An arginine in a short loop between two helices is the most distinctive residue of our site on ZapA, a bacterial cell division protein. Our binder is an antibody Fv. Every structure and binding verdict here comes from prediction, and none from measurement.

The target: MSAETVTLHILGKAYHVTSPADEVEALKATAQELDRRMHQVRDGSRVLDNERVAVMVALNALHESRALEQNVGDADGLREQLDALAERVAASVAEHLPAADS

The starting design: VH: QVQLQESGPGLVKPSETLSVTCTVSGGSSSSGYYVYGWIRQPPGKGLEWIGSIESSGSTNYNPSLKSRVTISVDTSKNQFSLKLSSVTAADTAVYYCARADVGNAPFRPDDVIVYFHHWGQGTLVTVSS VL: DIQMTQSPSTLSASVGDSVTITCRASQSISIFLAWYQQKPGKAPKLLIYKASTLYSGVPSRFSGSGSGTEFTLTISSLQPDDFATYYCQQAGSPLLTFGQGTKLEIK

Folding the sequences together gives this model.
């Protein structure tokens, strides 16, 4: 299965992400939600540093994932999927990709 | 979708305490963080911020009014209130309540910023004998 | 206290004109400025926050710019509905202040 490079825009900056072809649309939807949450944090505080905004969004995403895990009966299978998602989000946020691409 | 409605006596005697209550309906979530403000406008004049109270209970007051102002919240009734003591004719104004929607996530920066997204219709309070 | 000074106090213009209203802060407030529109007998409405970001539902003929101590609200192609009083509000401090207002009147 081929991989594709997708360009995402988050807080007005471009990010180049490699994705399996069959996950491209889900990745774009995730990036739109990430962008929405990052704007919301910036709109509600005097914090202008994109890194700190992104960390705040990641903390809330992980919190949401753990709360969802508590509400589901098949914890093992769902836990694996949630852990994988949280890891992908945290890695993307921590890498400072906008500084490399700008 | 959120609605704010001011209520209280329209007439207050000099030296007494002006009291206005704002009832908030709709458009609130349990994880939301809000700042509730009081703003007044003397007839024919500009807007003056009186003070604000955050969801946490933290308050900020206009320094020129601070010694006379108390803002409180009653979460069980979805209400927040203004008390302004020792009023004079200079306190005659339309009193607005307003809400700033800071965020709807449980973790947020502690340095909140206030833009009033939602306003009540205002209520005139006249200070006269 | 951060003082906000608006200019002009009153502005006359015709439908279809473009106008600019200026707000000056007594000290830097970064981008933490809002603009409100108020019609007689009505509550203010938020137009712009973060100096240049349009609030939901606000027509694109409204635009804002500036940072630090000088800010502008521009209304292009004035409509009859735009004749109102405009206020800036700083949020660079927890102690909020409004400008004194600019009344936009039909010429």
């Amino acid at each position: 299965m081929s991989a594709e490079t997708v360009t995402l825009h988050i807080l007005g900056k471009a990010y180049h992400v490699t994705s399996p072809a069959d996950e491209v649309e889900a990745l774009k939807a995730t990036a739109q939600e990430l962008d929405r949450r990052m704007h919301q944090v910036r709109d509600g505080s005097r914090v202008l540093d994109n890194e700190r905004v992104a960390v705040m969004v990641a903390l809330n995403a992980l919190h949401e994932s753990r709360a969802l895990e508590q509400n589901v009966g098949d914890a093992d299978g769902l836990r694996e999927q949630l852990d994988a998602l949280a890891e992908r989000v945290a890695a993307s946020v921590a890498e400072h990709l906008p500084a490399a691409d700008s | 979708q959120v609605q704010l409605q001011e209520s209280g006596p329209g007439l207050v005697k000099p030296s007494e305490t002006l009291s206005v209550t704002c009832t908030v309906s709709g458009g609130s979530s349990s994880s939301g963080y809000y700042v509730y403000g009081w703003i007044r406008q003397p007839p024919g004049k500009g807007l003056e911020w009186i003070g604000s109270i955050e969801s946490s209970g933290s308050t900020n007051y206009n320094p020129s009014l601070k010694s006379r102002v108390t803002i409180s919240v009653d979460t069980s009734k979805n209400q927040f209130s203004l008390k302004l003591s020792s009023v004079t004719a200079a306190d005659t104004a339309v009193y607005y309540c307003a809400r700033a929607d800071v965020g709807n996530a449980p973790f947020r920066p502690d340095d909140v910023i206030v833009y009033f997204h939602h306003w009540g219709q205002g209520t005139l309070v006249t200070v006269s004998s | 206290d951060i003082q906000m000074t608006q200019s002009p106090s009153t502005l006359s213009a015709s439908v279809g004109d473009s106008v600019t209203i200026t707000c000056r802060a007594s000290q830097s407030i970064s981008i933490f400025l809002a603009w409100y529109q108020q019609k007689p007998g009505k509550a203010p409405k938020l137009l712009i926050y973060k100096a240049s970001t349009l609030y939901s539902g606000v027509p694109s003929r409204f635009s804002g710019s500036g940072s630090g101590t000088e800010f502008t609200l521009t209304i292009s192609s004035l409509q009859p509905d735009d004749f109102a009083t405009y206020y800036c509000q700083q949020a660079g401090s927890p102690l909020l202040t409004f400008g004194q207002g600019t009344k936009l009147e039909i010429k």

Numbering runs sequentially along each chain. Binder residues carry VH or VL, and unprefixed residues are ZapA's. That arginine is R46, and both antibody chains gather around it, while CDR-H3 also reaches the neighbouring helices, out to N60 and H63. Each trial modifies the best design so far, which we call the parent.

## Trial 1

We begin in CDR-H3 with VH V102H and VH V112E. The first valine rests on G44, and the second makes a backbone hydrogen bond to R46. The predicted verdict is inconsequential, so the parent stays. Both new residues only graze the target, and the salt bridge from VH D111 to R46 disappears. New hydrogen bonds, from VH D111 to R46 and VL K50 to R42, may compensate.

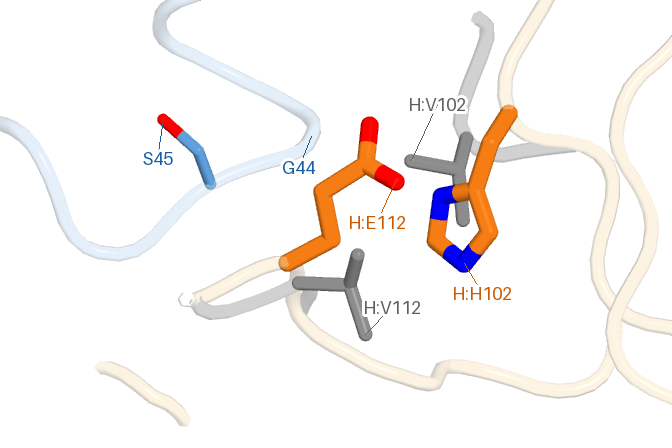
VH V112E and VH V102H near G44 and S45, with old side chains gray, new ones orange and target residues blue. In every panel, a dashed line is a polar contact in that particular model; the text goes by what most predictions agree on, which may be fewer bonds.

## Trial 2

Next come VH G103Q and VH D111W. The glycine has no steady contact, while the aspartate holds R46 through packing, a backbone hydrogen bond and a salt bridge. Compared with the parent, predicted binding is much looser. No reliable pose emerges, but a bulky, neutral tryptophan plausibly fits poorly beside the arginine.

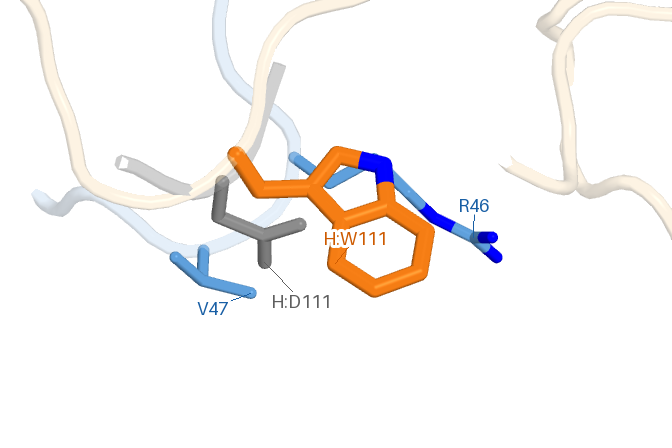
VH D111W with R46 and V47.

## Trial 3

Here VH D111Q joins VL F32Y, VL Y49I and VL P94G. The aspartate pairs with R46, the phenylalanine lies against R46 and L48, the tyrosine hydrogen-bonds to D43, and the proline brushes R46. The model says the interface weakens, and it cannot place the binder with confidence. Disturbing partners of both R46 and D43 may be the cost.

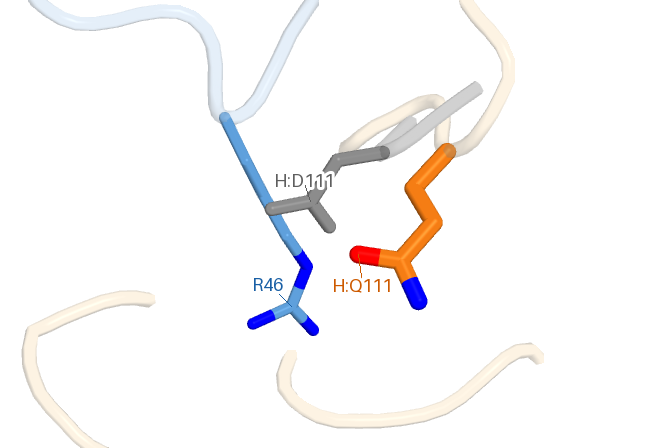
VH D111Q beside R46.

## Trial 4

Now take VH F107R with VL S30G, VL G92F and VL S93A. The phenylalanine sits against L59, N60 and H63. The VL residues respectively skim L48, skim R46 and make a backbone hydrogen bond to R46. The computed verdict is strongly detrimental, and the pose is uncertain. A charge may suit that helical patch poorly, though VL G92F could also crowd R46.

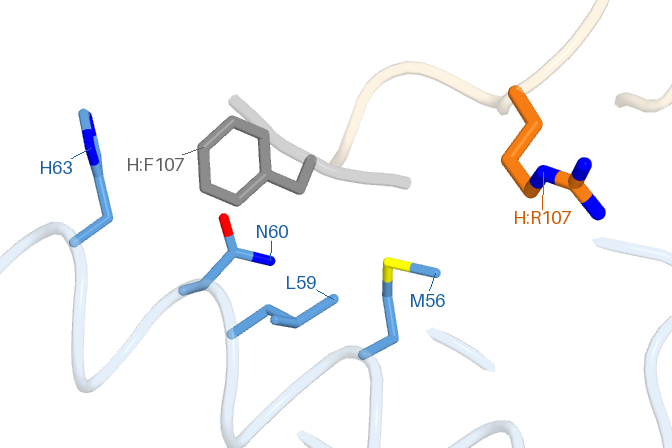
VH F107R laid onto the parent's pose, with M56, L59, N60 and H63.

## Trial 5

VH D111I and VL F32Q replace two residues that press on R46, the second also touching L48. We get far looser predicted binding than the parent's, and no dependable pose. The arginine loses both an acid and an aromatic neighbour, and either could matter.

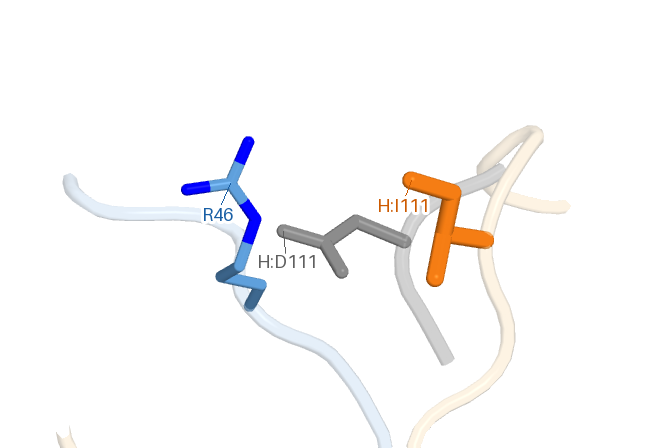
VH D111I beside R46.

## Trial 6

This trial combines VH D111E with VL S30D, VL F32R and VL K50L. The aspartate and phenylalanine contact R46, the serine brushes L48, and the lysine forms a salt bridge with D43. The model says the interface weakens greatly, leaving no trustworthy pose. Glutamate keeps the acid, but VL F32R puts like charges together and VL K50L removes the partner of D43, so we cannot judge glutamate alone.

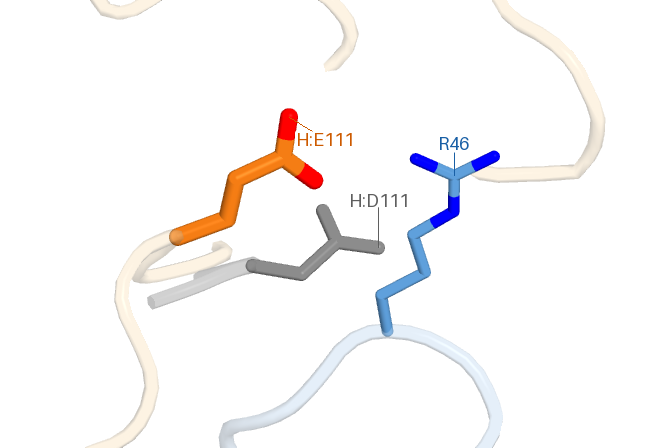
VH D111E beside R46.

## Trial 7

Consider VH F107Y and VH R108F. The phenylalanine covers L59, N60 and H63, and the arginine just reaches M56. In prediction, the pair is inconsequential, and we keep the parent. Tyrosine preserves the old ring's contacts, including the backbone hydrogen bond to N60, and VH F108 settles onto Q40 and V41. Meanwhile VL Y49 loses D43 and VL F32 loses L48, perhaps cancelling the gain.

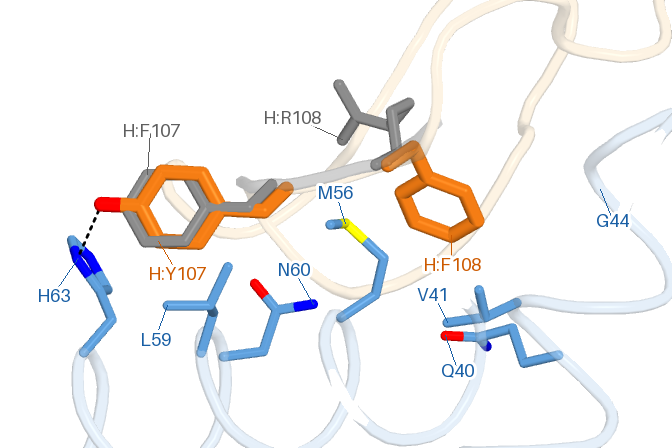
VH F107Y and VH R108F with Q40, V41, L59, N60 and H63.

## Trial 8

We turn to VH R108A and VH I113P. The arginine grazes M56, while the isoleucine lies along G44, S45 and R46, bonding backbone to backbone with G44. Against the parent, modelled binding is far looser, with no convincing pose. Proline is the likelier cause, since it has no amide hydrogen to donate and constrains the loop.

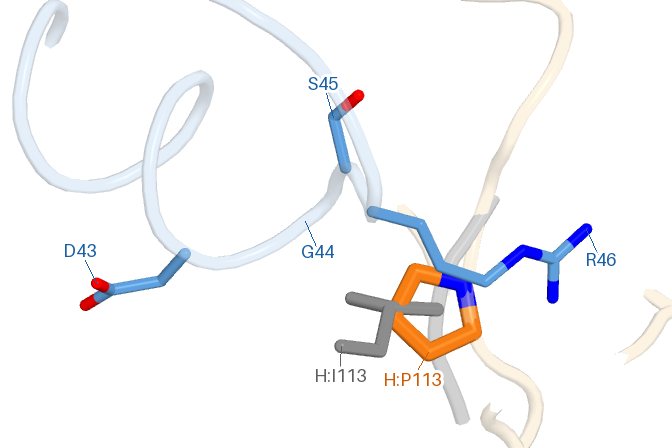
VH I113P with D43, G44, S45 and R46.

## Trial 9

The substitutions are VH P109S and VL S93T. The proline nestles among V41, S45, V47 and M56, and the serine makes a backbone hydrogen bond to R46. The model leaves the interface about as strong, so the parent stands. Threonine keeps the bond, as a backbone contact allows. VH S109 only brushes S45 and M56, and the contacts don't explain why that costs so little.

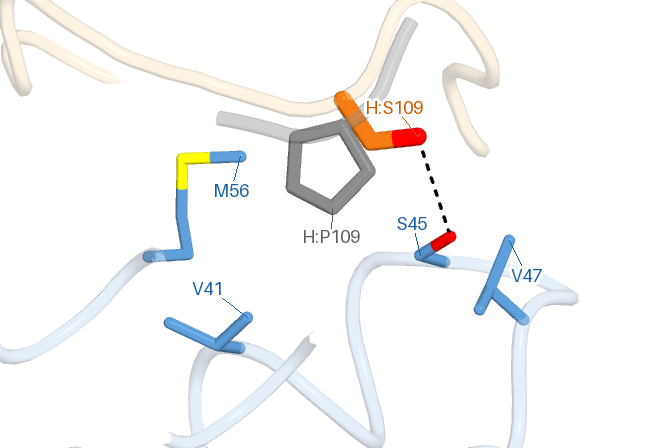
VH P109S with V41, S45, V47 and M56.

## Trial 10

VH D111A and VL K50E alter the residues that form salt bridges with R46 and D43, respectively. The predicted verdict is heavily detrimental, and no pose is credible. Both charge pairs are removed, and the new glutamate probably repels D43.

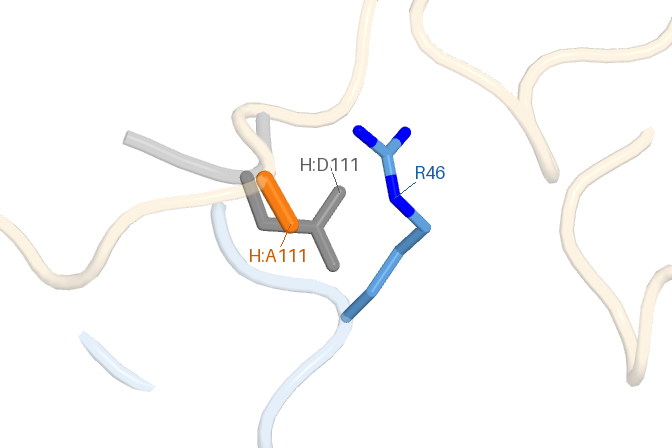
VH D111A beside R46.

## Trial 11

Now we try VH A105M, where alanine touches N60, and VL S30N, where serine skims L48. Compared with the parent, predicted binding is tighter, and this becomes our new parent. Methionine reaches V41, while asparagine still only skims L48. A longer nonpolar side chain meeting a valine is a plausible explanation, though contacts also shift elsewhere, with VL P94 closing onto R46 and VH V102 leaving G44.

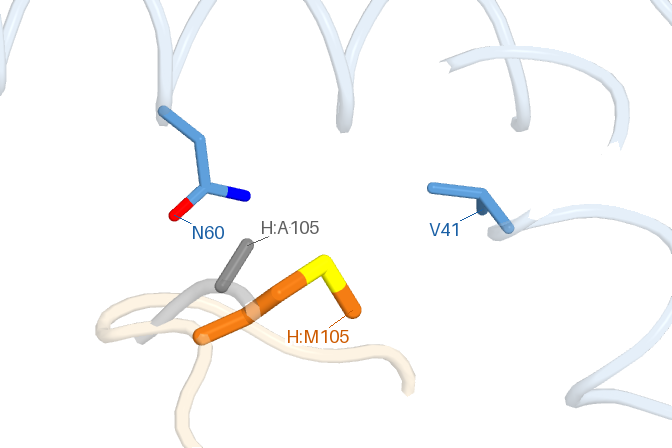
VH A105M with V41 and N60.

## Trial 12

VH V102L, VH N104D and VH R108F arrive with VL P94W. The valine and asparagine have no steady contact, the arginine grazes M56, and the proline rests on R46. The model says the interface strengthens, so all four carry forward.

VH D104 forms a salt bridge with R36 and hydrogen bonds to Q40. VH F108 covers Q40, V41 and G44, and VH M105 adds R37 and Q40. The leucine and tryptophan make only glancing contact. The gain probably comes from this helix, where an acid in place of a base suits the target's arginines, although VH R108F brought no net gain in trial 7.

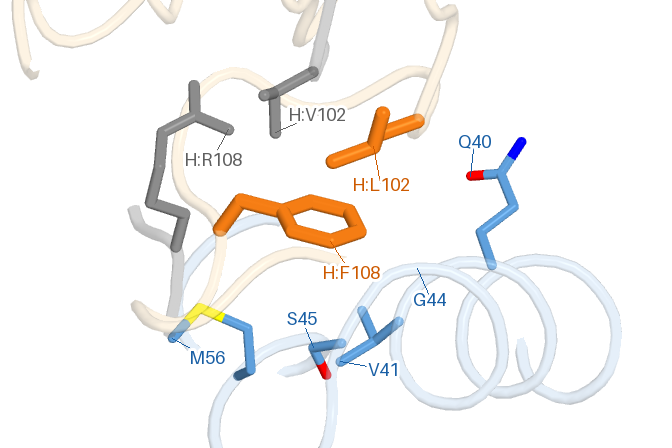
VH R108F and VH V102L with Q40, V41, G44, S45 and M56.

## Trial 13

Next are VH G32S, at a CDR-H1 position without steady contact, and VL F32Y, whose ring lies against R46. The computed verdict is beneficial, and we adopt both. Serine makes no steady contact either, and tyrosine touches R46 only lightly, so the contacts don't explain the gain.

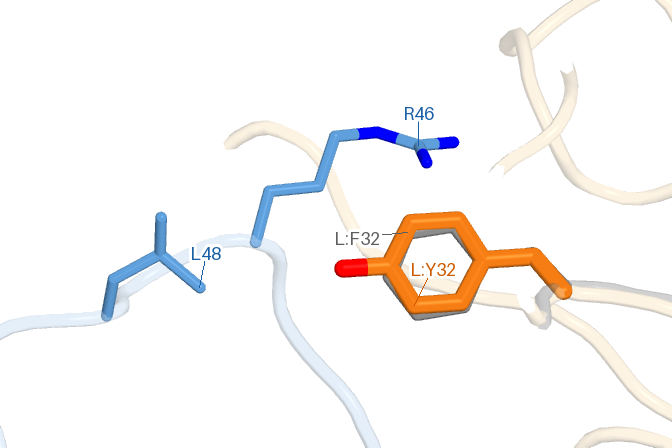
VL F32Y with R46 and L48.

## Trial 14

This trial makes VH L102S, VH F107Y, VH P109D and VH I113Y. The leucine brushes Q40 and G44, the phenylalanine meets N60 and H63, the proline sits among V41, S45, V47 and M56, and the isoleucine follows G44 to R46. Beside the parent, expected binding is much looser, with no settled pose. VH F107Y was tolerated in trial 7, so suspicion falls more on an acid in a largely nonpolar patch, or on bulk at VH 113.

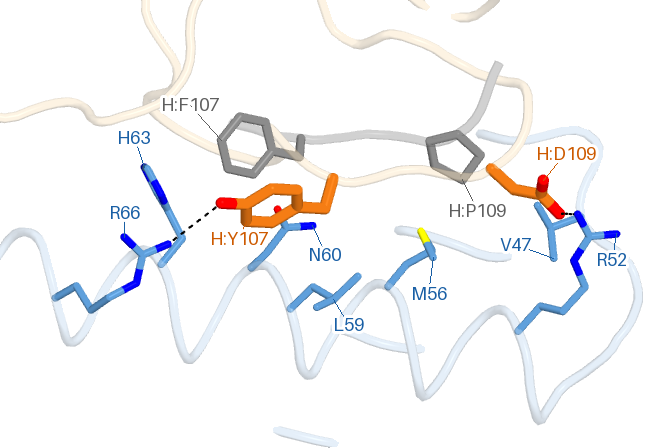
VH F107Y and VH P109D with V47, M56, L59, N60 and H63.

## Trial 15

We pair VH D111G with VL W94P, which restores the starting proline. In this parent the aspartate packs against R46 and the tryptophan just touches it. The model says the interface weakens sharply. Yet glycine makes a backbone hydrogen bond with R46, and proline keeps the light touch. Earlier parents carried that proline, so lost side-chain packing or a floppier CDR-H3 seems likelier to be responsible.

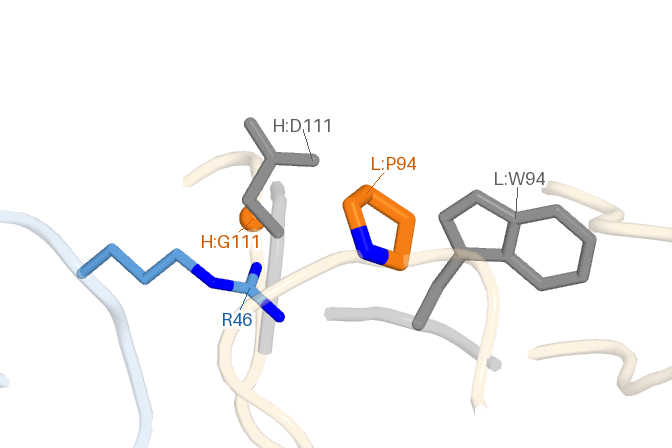
VH D111G and VL W94P around R46.

## Trial 16

VH L102V replaces a leucine skimming Q40 and G44, and VH F107M replaces the ring on N60 and H63. The predicted verdict is severely detrimental, with the pose in doubt. Valine served in earlier parents, which suggests that flexible methionine stands in poorly for a flat ring.

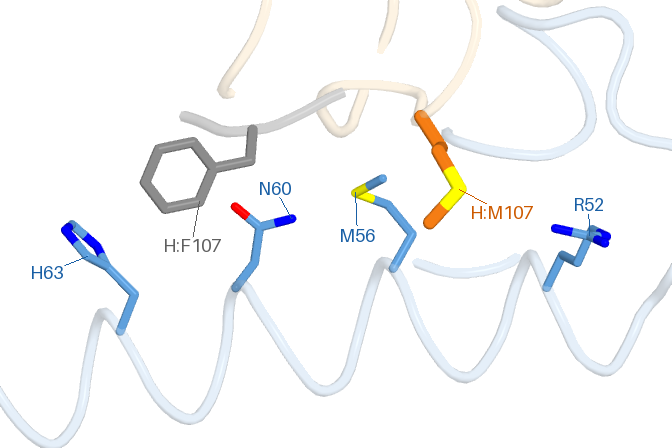
VH F107M laid onto the parent's pose, with R52, M56, N60 and H63.

## Trial 17

Here we make VH D104N and VH F107N. The aspartate engages R36 and Q40, and the phenylalanine meets N60 and H63. Relative to the parent, predicted binding is far looser, and no pose is secure. Losing the charge for R36, the aromatic surface, or both could account for it.

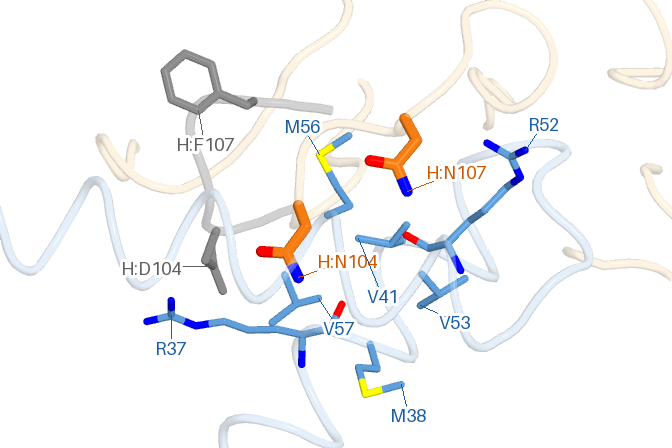
VH F107N and VH D104N laid onto the parent's pose, with R37, V41, R52 and M56.

## What ZapA wants

The best design comes from trial 13, carrying VH G32S, V102L, N104D, A105M and R108F, and VL S30N, F32Y and P94W. It is predicted to bind far better than the start, with moderate confidence in its interface.

Its sequence: VH: QVQLQESGPGLVKPSETLSVTCTVSGGSSSSSYYVYGWIRQPPGKGLEWIGSIESSGSTNYNPSLKSRVTISVDTSKNQFSLKLSSVTAADTAVYYCARADLGDMPFFPDDVIVYFHHWGQGTLVTVSS VL: DIQMTQSPSTLSASVGDSVTITCRASQSINIYLAWYQQKPGKAPKLLIYKASTLYSGVPSRFSGSGSGTEFTLTISSLQPDDFATYYCQQAGSWLLTFGQGTKLEIK

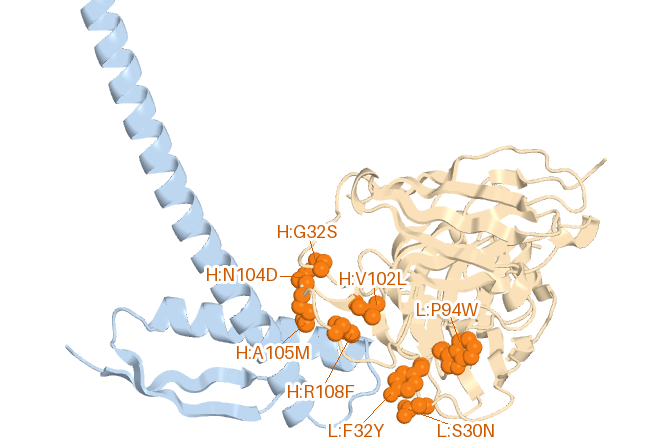
The final complex, with ZapA pale blue, the binder pale orange and side chains that differ from the start as orange spheres.

No substitution was tested alone, so our lessons are inferences. At R46, the predictions favor backbone hydrogen bonds from VH V112, VL A91 and VL G92, with aspartate at VH 111. Every variant replacing that aspartate fares worse, although its salt bridge appears dispensable. Nearby, they favor VH I113 bonding to the G44 backbone, and the positive VL K50 facing D43.

On the helices, they favor an acid at VH 104 for R36, large nonpolar side chains at VH 105 and VH 108 over Q40 and V41, and an aromatic ring at VH 107 against N60 and H63. Proline suits VH 109, though serine is tolerated. They argue against an acid at VH 109, proline or tyrosine at VH 113, losing the ring at VH 107, and placing like charges opposite R46 or D43.